Researcher: This site on a bacterial reverse transcriptase mixes charged and polar side chains with tryptophans and leucines, mostly on helices. How does a nanobody cover the greasy parts while satisfying the polar ones?

The target: MREMYERLHLRVNEKKTEVGPVFGRKFLGYCLRRWSGNTVKVAVASKALDTFKQRIRDITRRVGGKSLKQVAEQMREYLPGWKAYFSLAQTPQTFKDLDSWTRHRLRAIQLKQWRTGTTAYSRLRALGATHELAALIAGGTGSWWGHSEAGLNRILTVKYFDDLGFPRLT

The starting nanobody, numbered sequentially: QVQLVESGGGLVQAGGSLRLSCAASGFSGRVDQMYWYRQAPGKEREWVAAIWIGVGLTEYADSVKGRFTISRDNAKNTVYLQMNSLKPEDTAVYYCYVNDGGDYWGQGTQVTVSA

This is the structural model for those sequences.
Amino acid sequence: MREMYERLHLRVNEKKTEVGPVFGRKFLGYCLRRWSGNTVKVAVASKALDTFKQRIRDITRRVGGKSLKQVAEQMREYLPGWKAYFSLAQTPQTFKDLDSWTRHRLRAIQLKQWRTGTTAYSRLRALGATHELAALIAGGTGSWWGHSEAGLNRILTVKYFDDLGFPRLT
Amino acid sequence: QVQLVESGGGLVQAGGSLRLSCAASGFSGRVDQMYWYRQAPGKEREWVAAIWIGVGLTEYADSVKGRFTISRDNAKNTVYLQMNSLKPEDTAVYYCYVNDGGDYWGQGTQVTVSA
């Protein structure tokens, strides 16, 4: 792994009026960010984040009729390369947030594939959900995004998606 | 201690607008993800909107998409729900929610939309 700072030839301009142009400048999909006052960190540039977000939205498009296995395959074609390219970024919360958001979308796909509250209830019970949690989630069928974090995440966990072959940034 | 406090609910005519607030305090770190849920009388609690604060992502339930907007004020650690074009079906108690090592719910704020 090569030293990112050495290749960027970075100079911090300490003039009061020059902070903006140095920070946020794009370098091969990376940017520099001020952190905790005196610290500068390498981050993923906003344009590269927008491209990532758009690609994940395309892969996880709920109206496309893709199976969860097909979604996993498409993500395996994209995420490992993106992760490797941006491995120098010093903002781990960004990657956690993108993973959390992605799982929110994956849970929505799973609920859609179960189609009915009856099927959702049955599948959740088989996965170890309590009657109360399964009924809560199954009762919200008209709002299939609605349970991804407050309850569904305890059943359709990180491990559940790992076992299906979904890659993660973290 | 950890607190989520909702405010801004009230009575409004159909077609009107309200803005809900959720102030978060007592969390050991920055709250990076916040959610709005609602519960109508006799119905299950349902998700409404979510925000991933650090990456600027928002998501909405289909029933409110295009009418509701979730946003934040980083200076105040506060999340807002701007509700436009309100319908009687939006009548509910609205809750904010955080999953940060546990399930944290606010007390709820009543929204009533009259015909």

Modeller: Nothing here is measured; all structures and binding effects are computational predictions. Each design is compared with the template, the best design so far.

Researcher: Binder G54, in CDR2, grazes target D97. Is the G54L variant predicted to bind worse?

Modeller: No, better, and it becomes the template. Leucine packs on target Q93, while binder D32 loses its hold on that residue. The added nonpolar contact probably outweighs the loss.

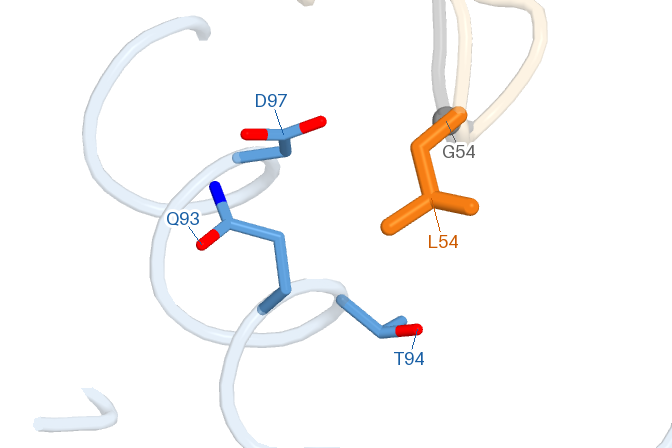
G54L beside target Q93, T94 and D97, with the old side chain gray, the new one orange and target residues blue. In every panel, a dashed line is a polar contact in that particular model; a bond that most other predictions lack is treated as absent in the text.

Researcher: Binder L57, also in CDR2, rests on target K53 and W101. Is L57T neutral for predicted binding?

Modeller: No, it's very detrimental, and no reliable binding mode emerges. A short, polar side chain may cover the tryptophan ring and lysine stem poorly.

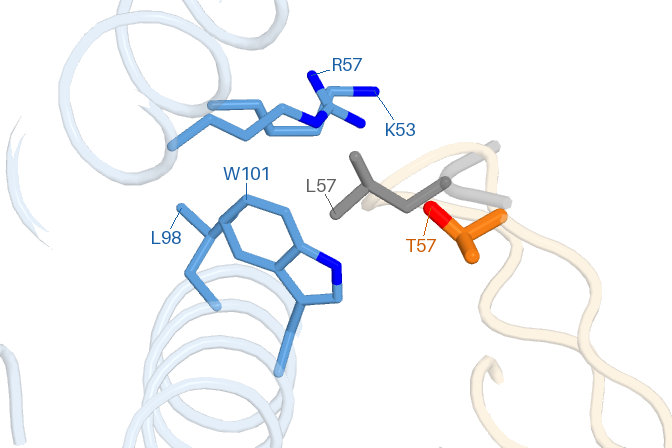
L57T with target K53, R57, L98 and W101.

Researcher: Binder L54 lies against target Q93. Does L54K make the modelled binder stickier?

Modeller: No, far less sticky, with no dependable placement. Despite target D97 nearby, lysine's charge may be costly to bury here.

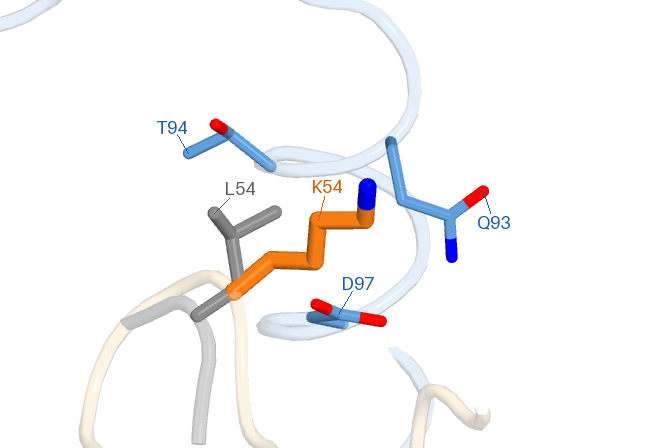
L54K with target Q93, T94 and D97.

Researcher: After L54Y replaces that same leucine on target Q93, is the binder expected to attach better?

Modeller: No, less well. Tyrosine packs on target Q93 and D97, and the backbone at binder 54 and 55 hydrogen-bonds to D97. These gains don't explain the decline; perhaps the ring fits awkwardly.

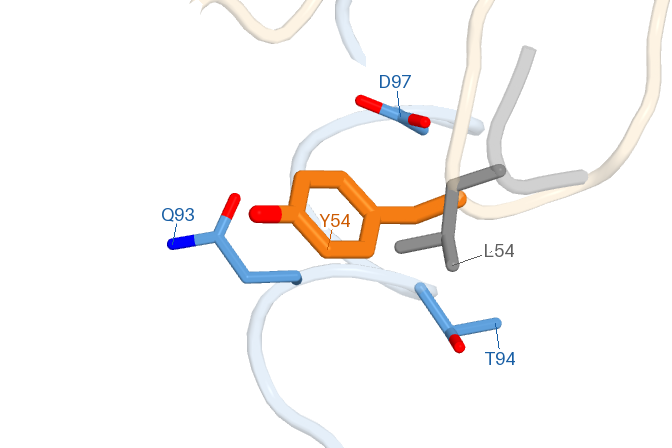
L54Y with target Q93, T94 and D97.

Researcher: Binder D32, in CDR1, sits near target D97, another acid. Does D32H reduce predicted affinity?

Modeller: No, it raises it, and joins the template. Histidine packs on target Q93 and probably relieves the charge repulsion.

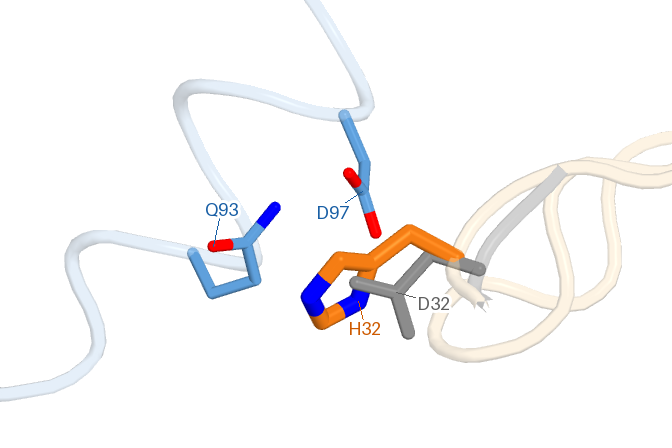
D32H with target Q93 and D97.

Researcher: Binder W52, in CDR2, touches target D97, S100, W101 and H104, hydrogen-bonding to S100. Is W52F predicted to bind worse?

Modeller: Yes, much worse. Phenylalanine reaches target W145 but loses D97 and the hydrogen bond, and binder E59 loses its salt bridge to target R105. Tryptophan's breadth and ring NH both seem useful.

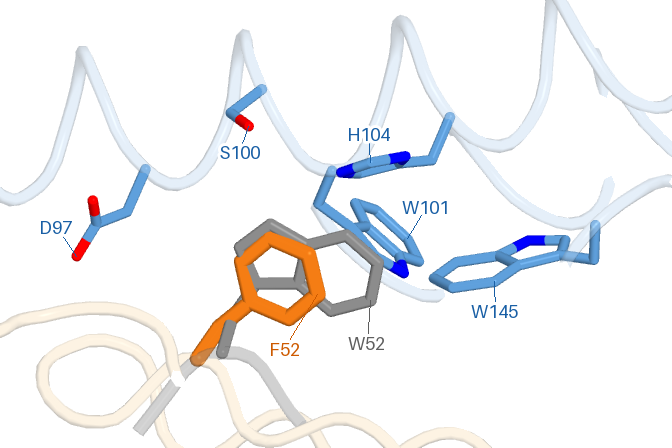
W52F with target D97, S100, W101, H104 and W145.

Researcher: Binder D103, in CDR3, only brushes target A150 in this template. Is D103L neutral in the predictions?

Modeller: No, it's strongly detrimental. Leucine just skims target E149, and the contacts explain little. The aspartate pairs with target R154 in the starting design, so its charge may matter.

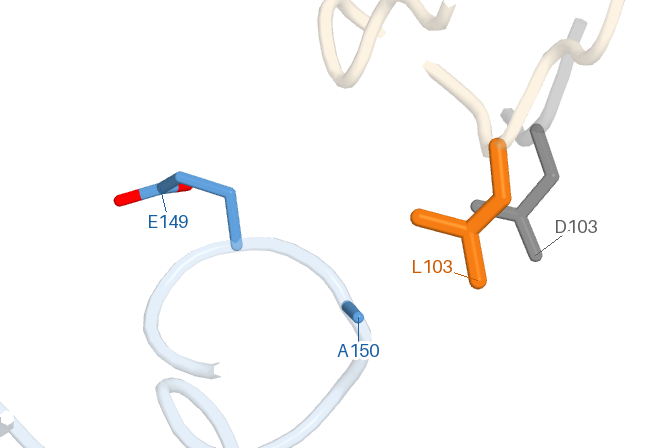
D103L with target E149 and A150.

Researcher: Binder H32 touches target Q93, binder W52 covers the patch around target W101, and binder Y97 in CDR3 grazes target E149 and A150. Does H32Y/W52L/Y97V make the modelled binder stickier?

Modeller: No, far less sticky. The nanobody sits differently, with its L52 on target L28 and Y85, V97 skimming target R25, and Y32 without lasting contact. Losing the tryptophan may contribute, but the mutations can't be separated.

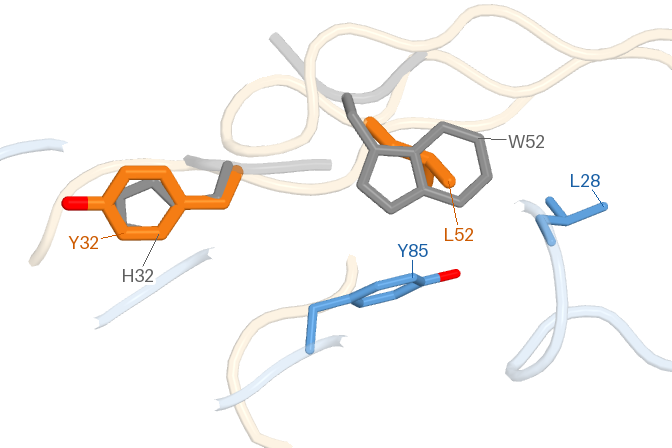
W52L and H32Y with target L28 and Y85, the old binder laid onto the new pose.

Researcher: Binder V55 packs on target T94, D97 and L98, its backbone hydrogen-bonding to target K53. Binder L57 rests on target K53 and W101, and binder N99 in CDR3 brushes target E149 and N153. After V55I/L57V/N99Y, is attachment expected to improve?

Modeller: Yes, it attaches better, and all three enter the template. In a shifted pose, I55 and V57 keep the same partners, Y99 packs on target N153, and binder W52 leaves target D97. Fuller packing may help, though no mutation earns individual credit. Valine resembles threonine in shape, suggesting that L57T's problem is its hydroxyl.

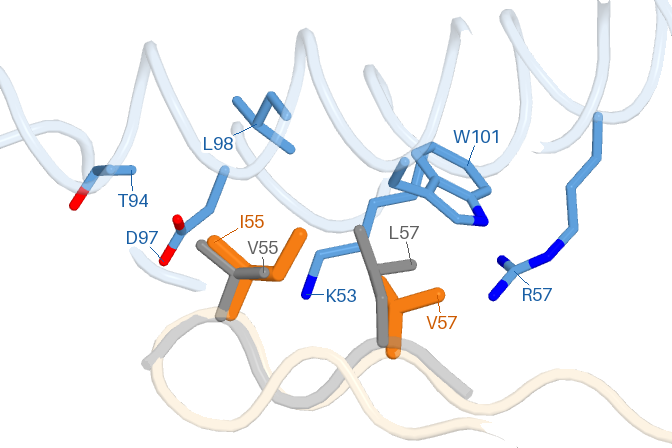
V55I and L57V with target K53, T94, D97, L98 and W101.

Researcher: Binder E59, in CDR2, hydrogen-bonds to target W101, packs on it and H104, and forms a salt bridge with target R105. Does E59W reduce predicted affinity?

Modeller: Yes, sharply. Tryptophan hardly reaches W101 and R105, and the nanobody shifts, taking its Y97 and W105 off target A150. Bulk apparently cannot replace the carboxylate's polar bonds.

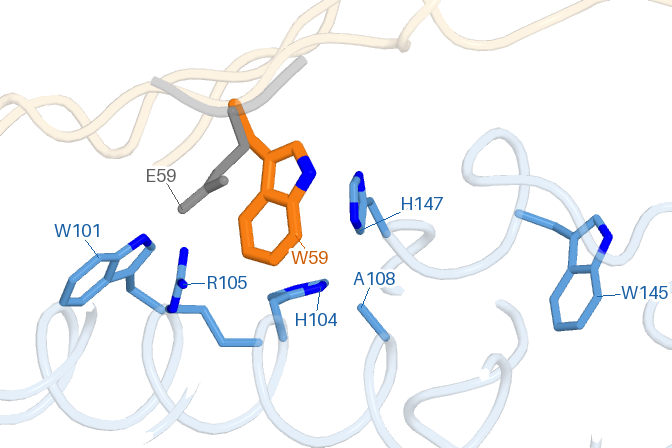
E59W with target W101, H104 and R105.

Researcher: Binder Y35, in CDR1, lies against target E149. Is Y35L predicted to bind worse?

Modeller: Yes, worse. Leucine still touches E149, but the pose moves. The contacts leave the cause unclear; a flat ring may seat better.

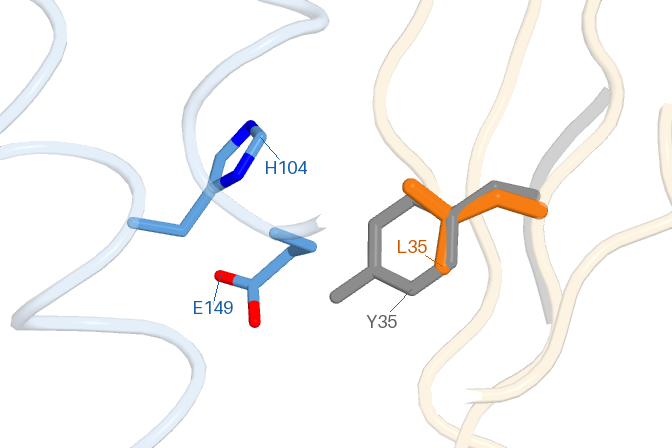
Y35L with target H104 and E149.

Researcher: Binder L54 touches target Q93, binder E59 engages target W101, H104 and R105, and binder Y99 touches target N153. Is L54A/E59G/Y99F neutral for computed binding?

Modeller: No, it's highly detrimental. The pose shifts, and A54 touches target Q93 and D97, with a backbone hydrogen bond to the latter. G59 has no stable partner, and F99 only grazes N153. Losing the glutamate is a plausible cause, though it isn't isolated here.

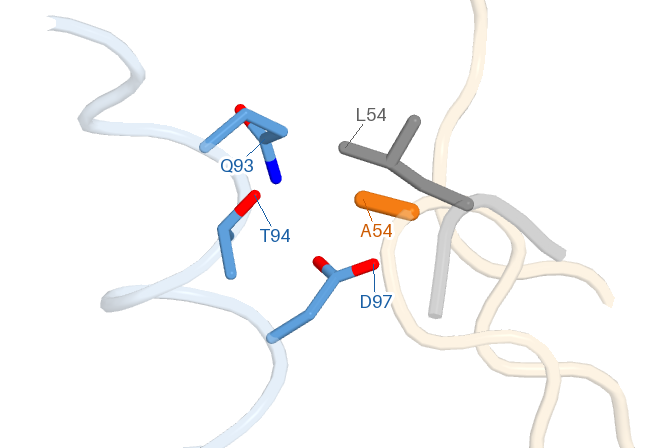
L54A with target Q93, T94 and D97.

Researcher: Binder H32 meets target Q93, binder V57 meets target K53 and W101, and binder Y97 meets target A150. Does H32K/V57Q/Y97S make the modelled binder stickier?

Modeller: No, much less sticky. K32 and Q57 keep those partners, and Q57 adds a hydrogen bond to target R57. However, S97 loses contact as the pose shifts, binder W105 leaves A150, and binder D103 loses its salt bridge to target R154. That flank's loosening may explain the drop.

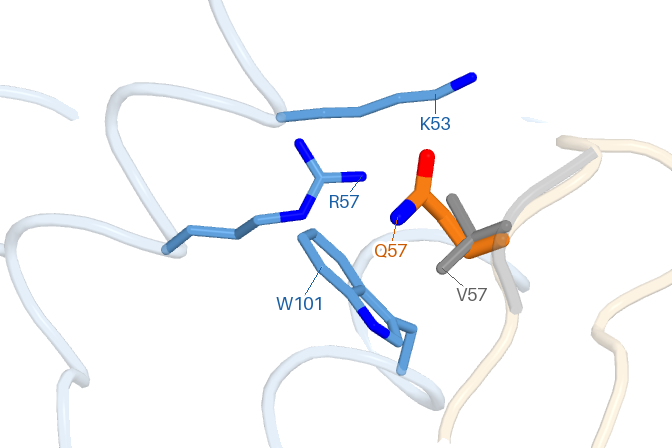
V57Q with target K53, R57 and W101.

Researcher: Binder I55 sits on target T94, D97 and L98, binder V57 on target K53 and W101, and binder Y99 on target N153. After I55Y/V57L/Y99W, is attachment expected to improve?

Modeller: No, it attaches far less well, with no trustworthy pose. Earlier templates accommodate L57, so crowding by the larger rings is a reasonable guess.

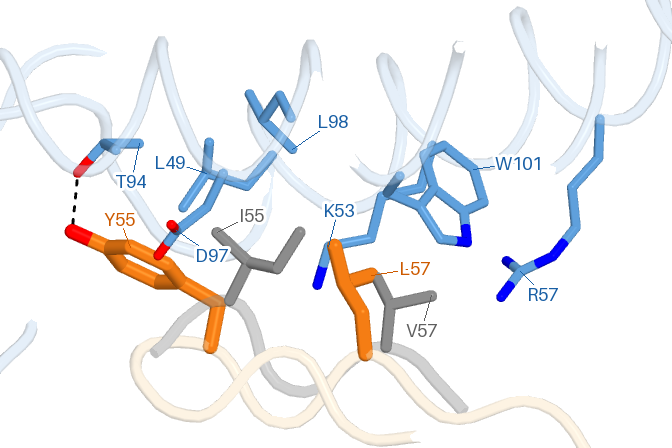
I55Y and V57L with target K53, T94, D97, L98 and W101.

Researcher: Binder Q33, in CDR1, hydrogen-bonds to target D97, while binder L54 and Y99 touch target Q93 and N153 respectively. Does Q33T/L54I/Y99F reduce predicted affinity?

Modeller: Yes, it reduces it. In a shifted pose, I54 packs on target Q93 and T94, but T33 loses contact and F99 only skims target N153 and R154. Threonine's shorter reach or the missing tyrosine hydroxyl could be responsible.

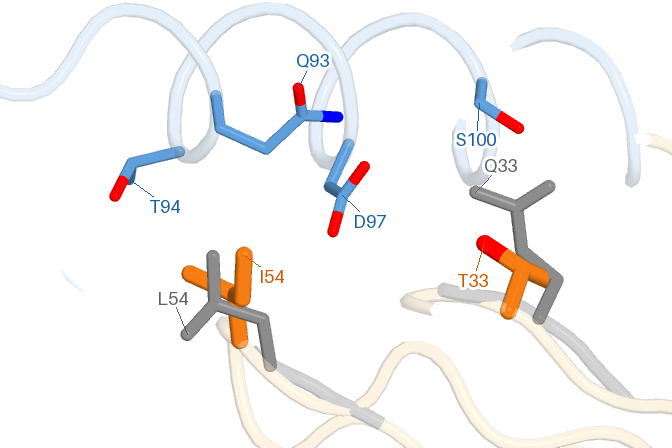
L54I and Q33T with target Q93, T94, D97 and S100.

Researcher: Binder V57 rests on target K53 and W101. Is V57Q alone predicted to bind worse?

Modeller: Yes, worse. Glutamine keeps both contacts and hydrogen-bonds to target R57, with a shift in pose. As with threonine, polarity seems unwelcome beside the tryptophan, even when it gains a bond.

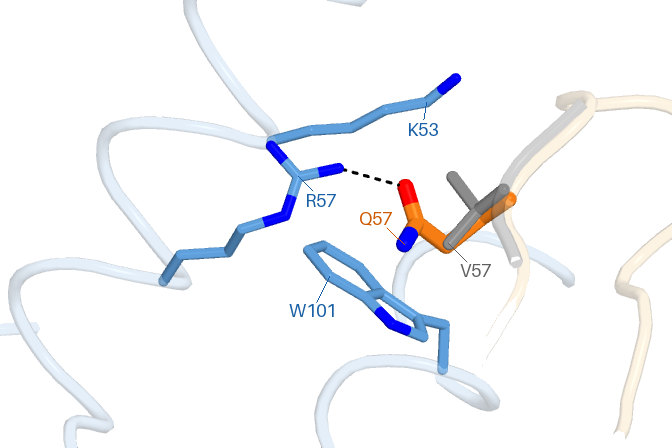
V57Q with target K53, R57 and W101.

Researcher: Which design is best overall?

Modeller: The one carrying D32H/G54L/V55I/L57V/N99Y. It is predicted to bind far better than the start, and its modelled interface is confident.

Its sequence: QVQLVESGGGLVQAGGSLRLSCAASGFSGRVHQMYWYRQAPGKEREWVAAIWILIGVTEYADSVKGRFTISRDNAKNTVYLQMNSLKPEDTAVYYCYVYDGGDYWGQGTQVTVSA

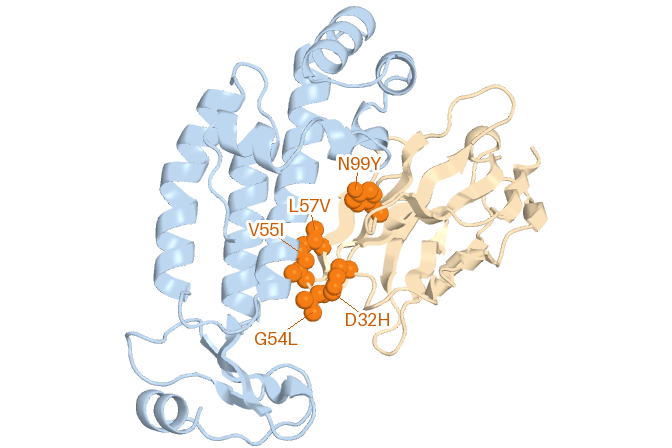
The whole final complex, target pale blue and binder pale orange, with side chains that differ from the start as orange spheres.

Researcher: What does this target want from a binder?

Modeller: The predictions favor a CDR2 with tryptophan at 52 against target S100, W101 and H104, and glutamate at 59 bonding to target W101 and R105. Between them, they favor medium aliphatic side chains: leucine at 54 on target Q93, isoleucine at 55 on target L98, and valine or leucine at 57 on target K53 and W101. Near target D97, binder position 32 does better with histidine than with an acid.

On the other flank, they favor binder Y35 on target E149 and binder D103 facing target R154. Binder Y97 on target A150 and Y99 on target N153 also look useful, though neither is varied alone. They disfavor lysine or tyrosine at 54, polar side chains at 57, shrinking the rings at 35 or 52, and replacing the acids at 59 or 103 with nonpolar side chains.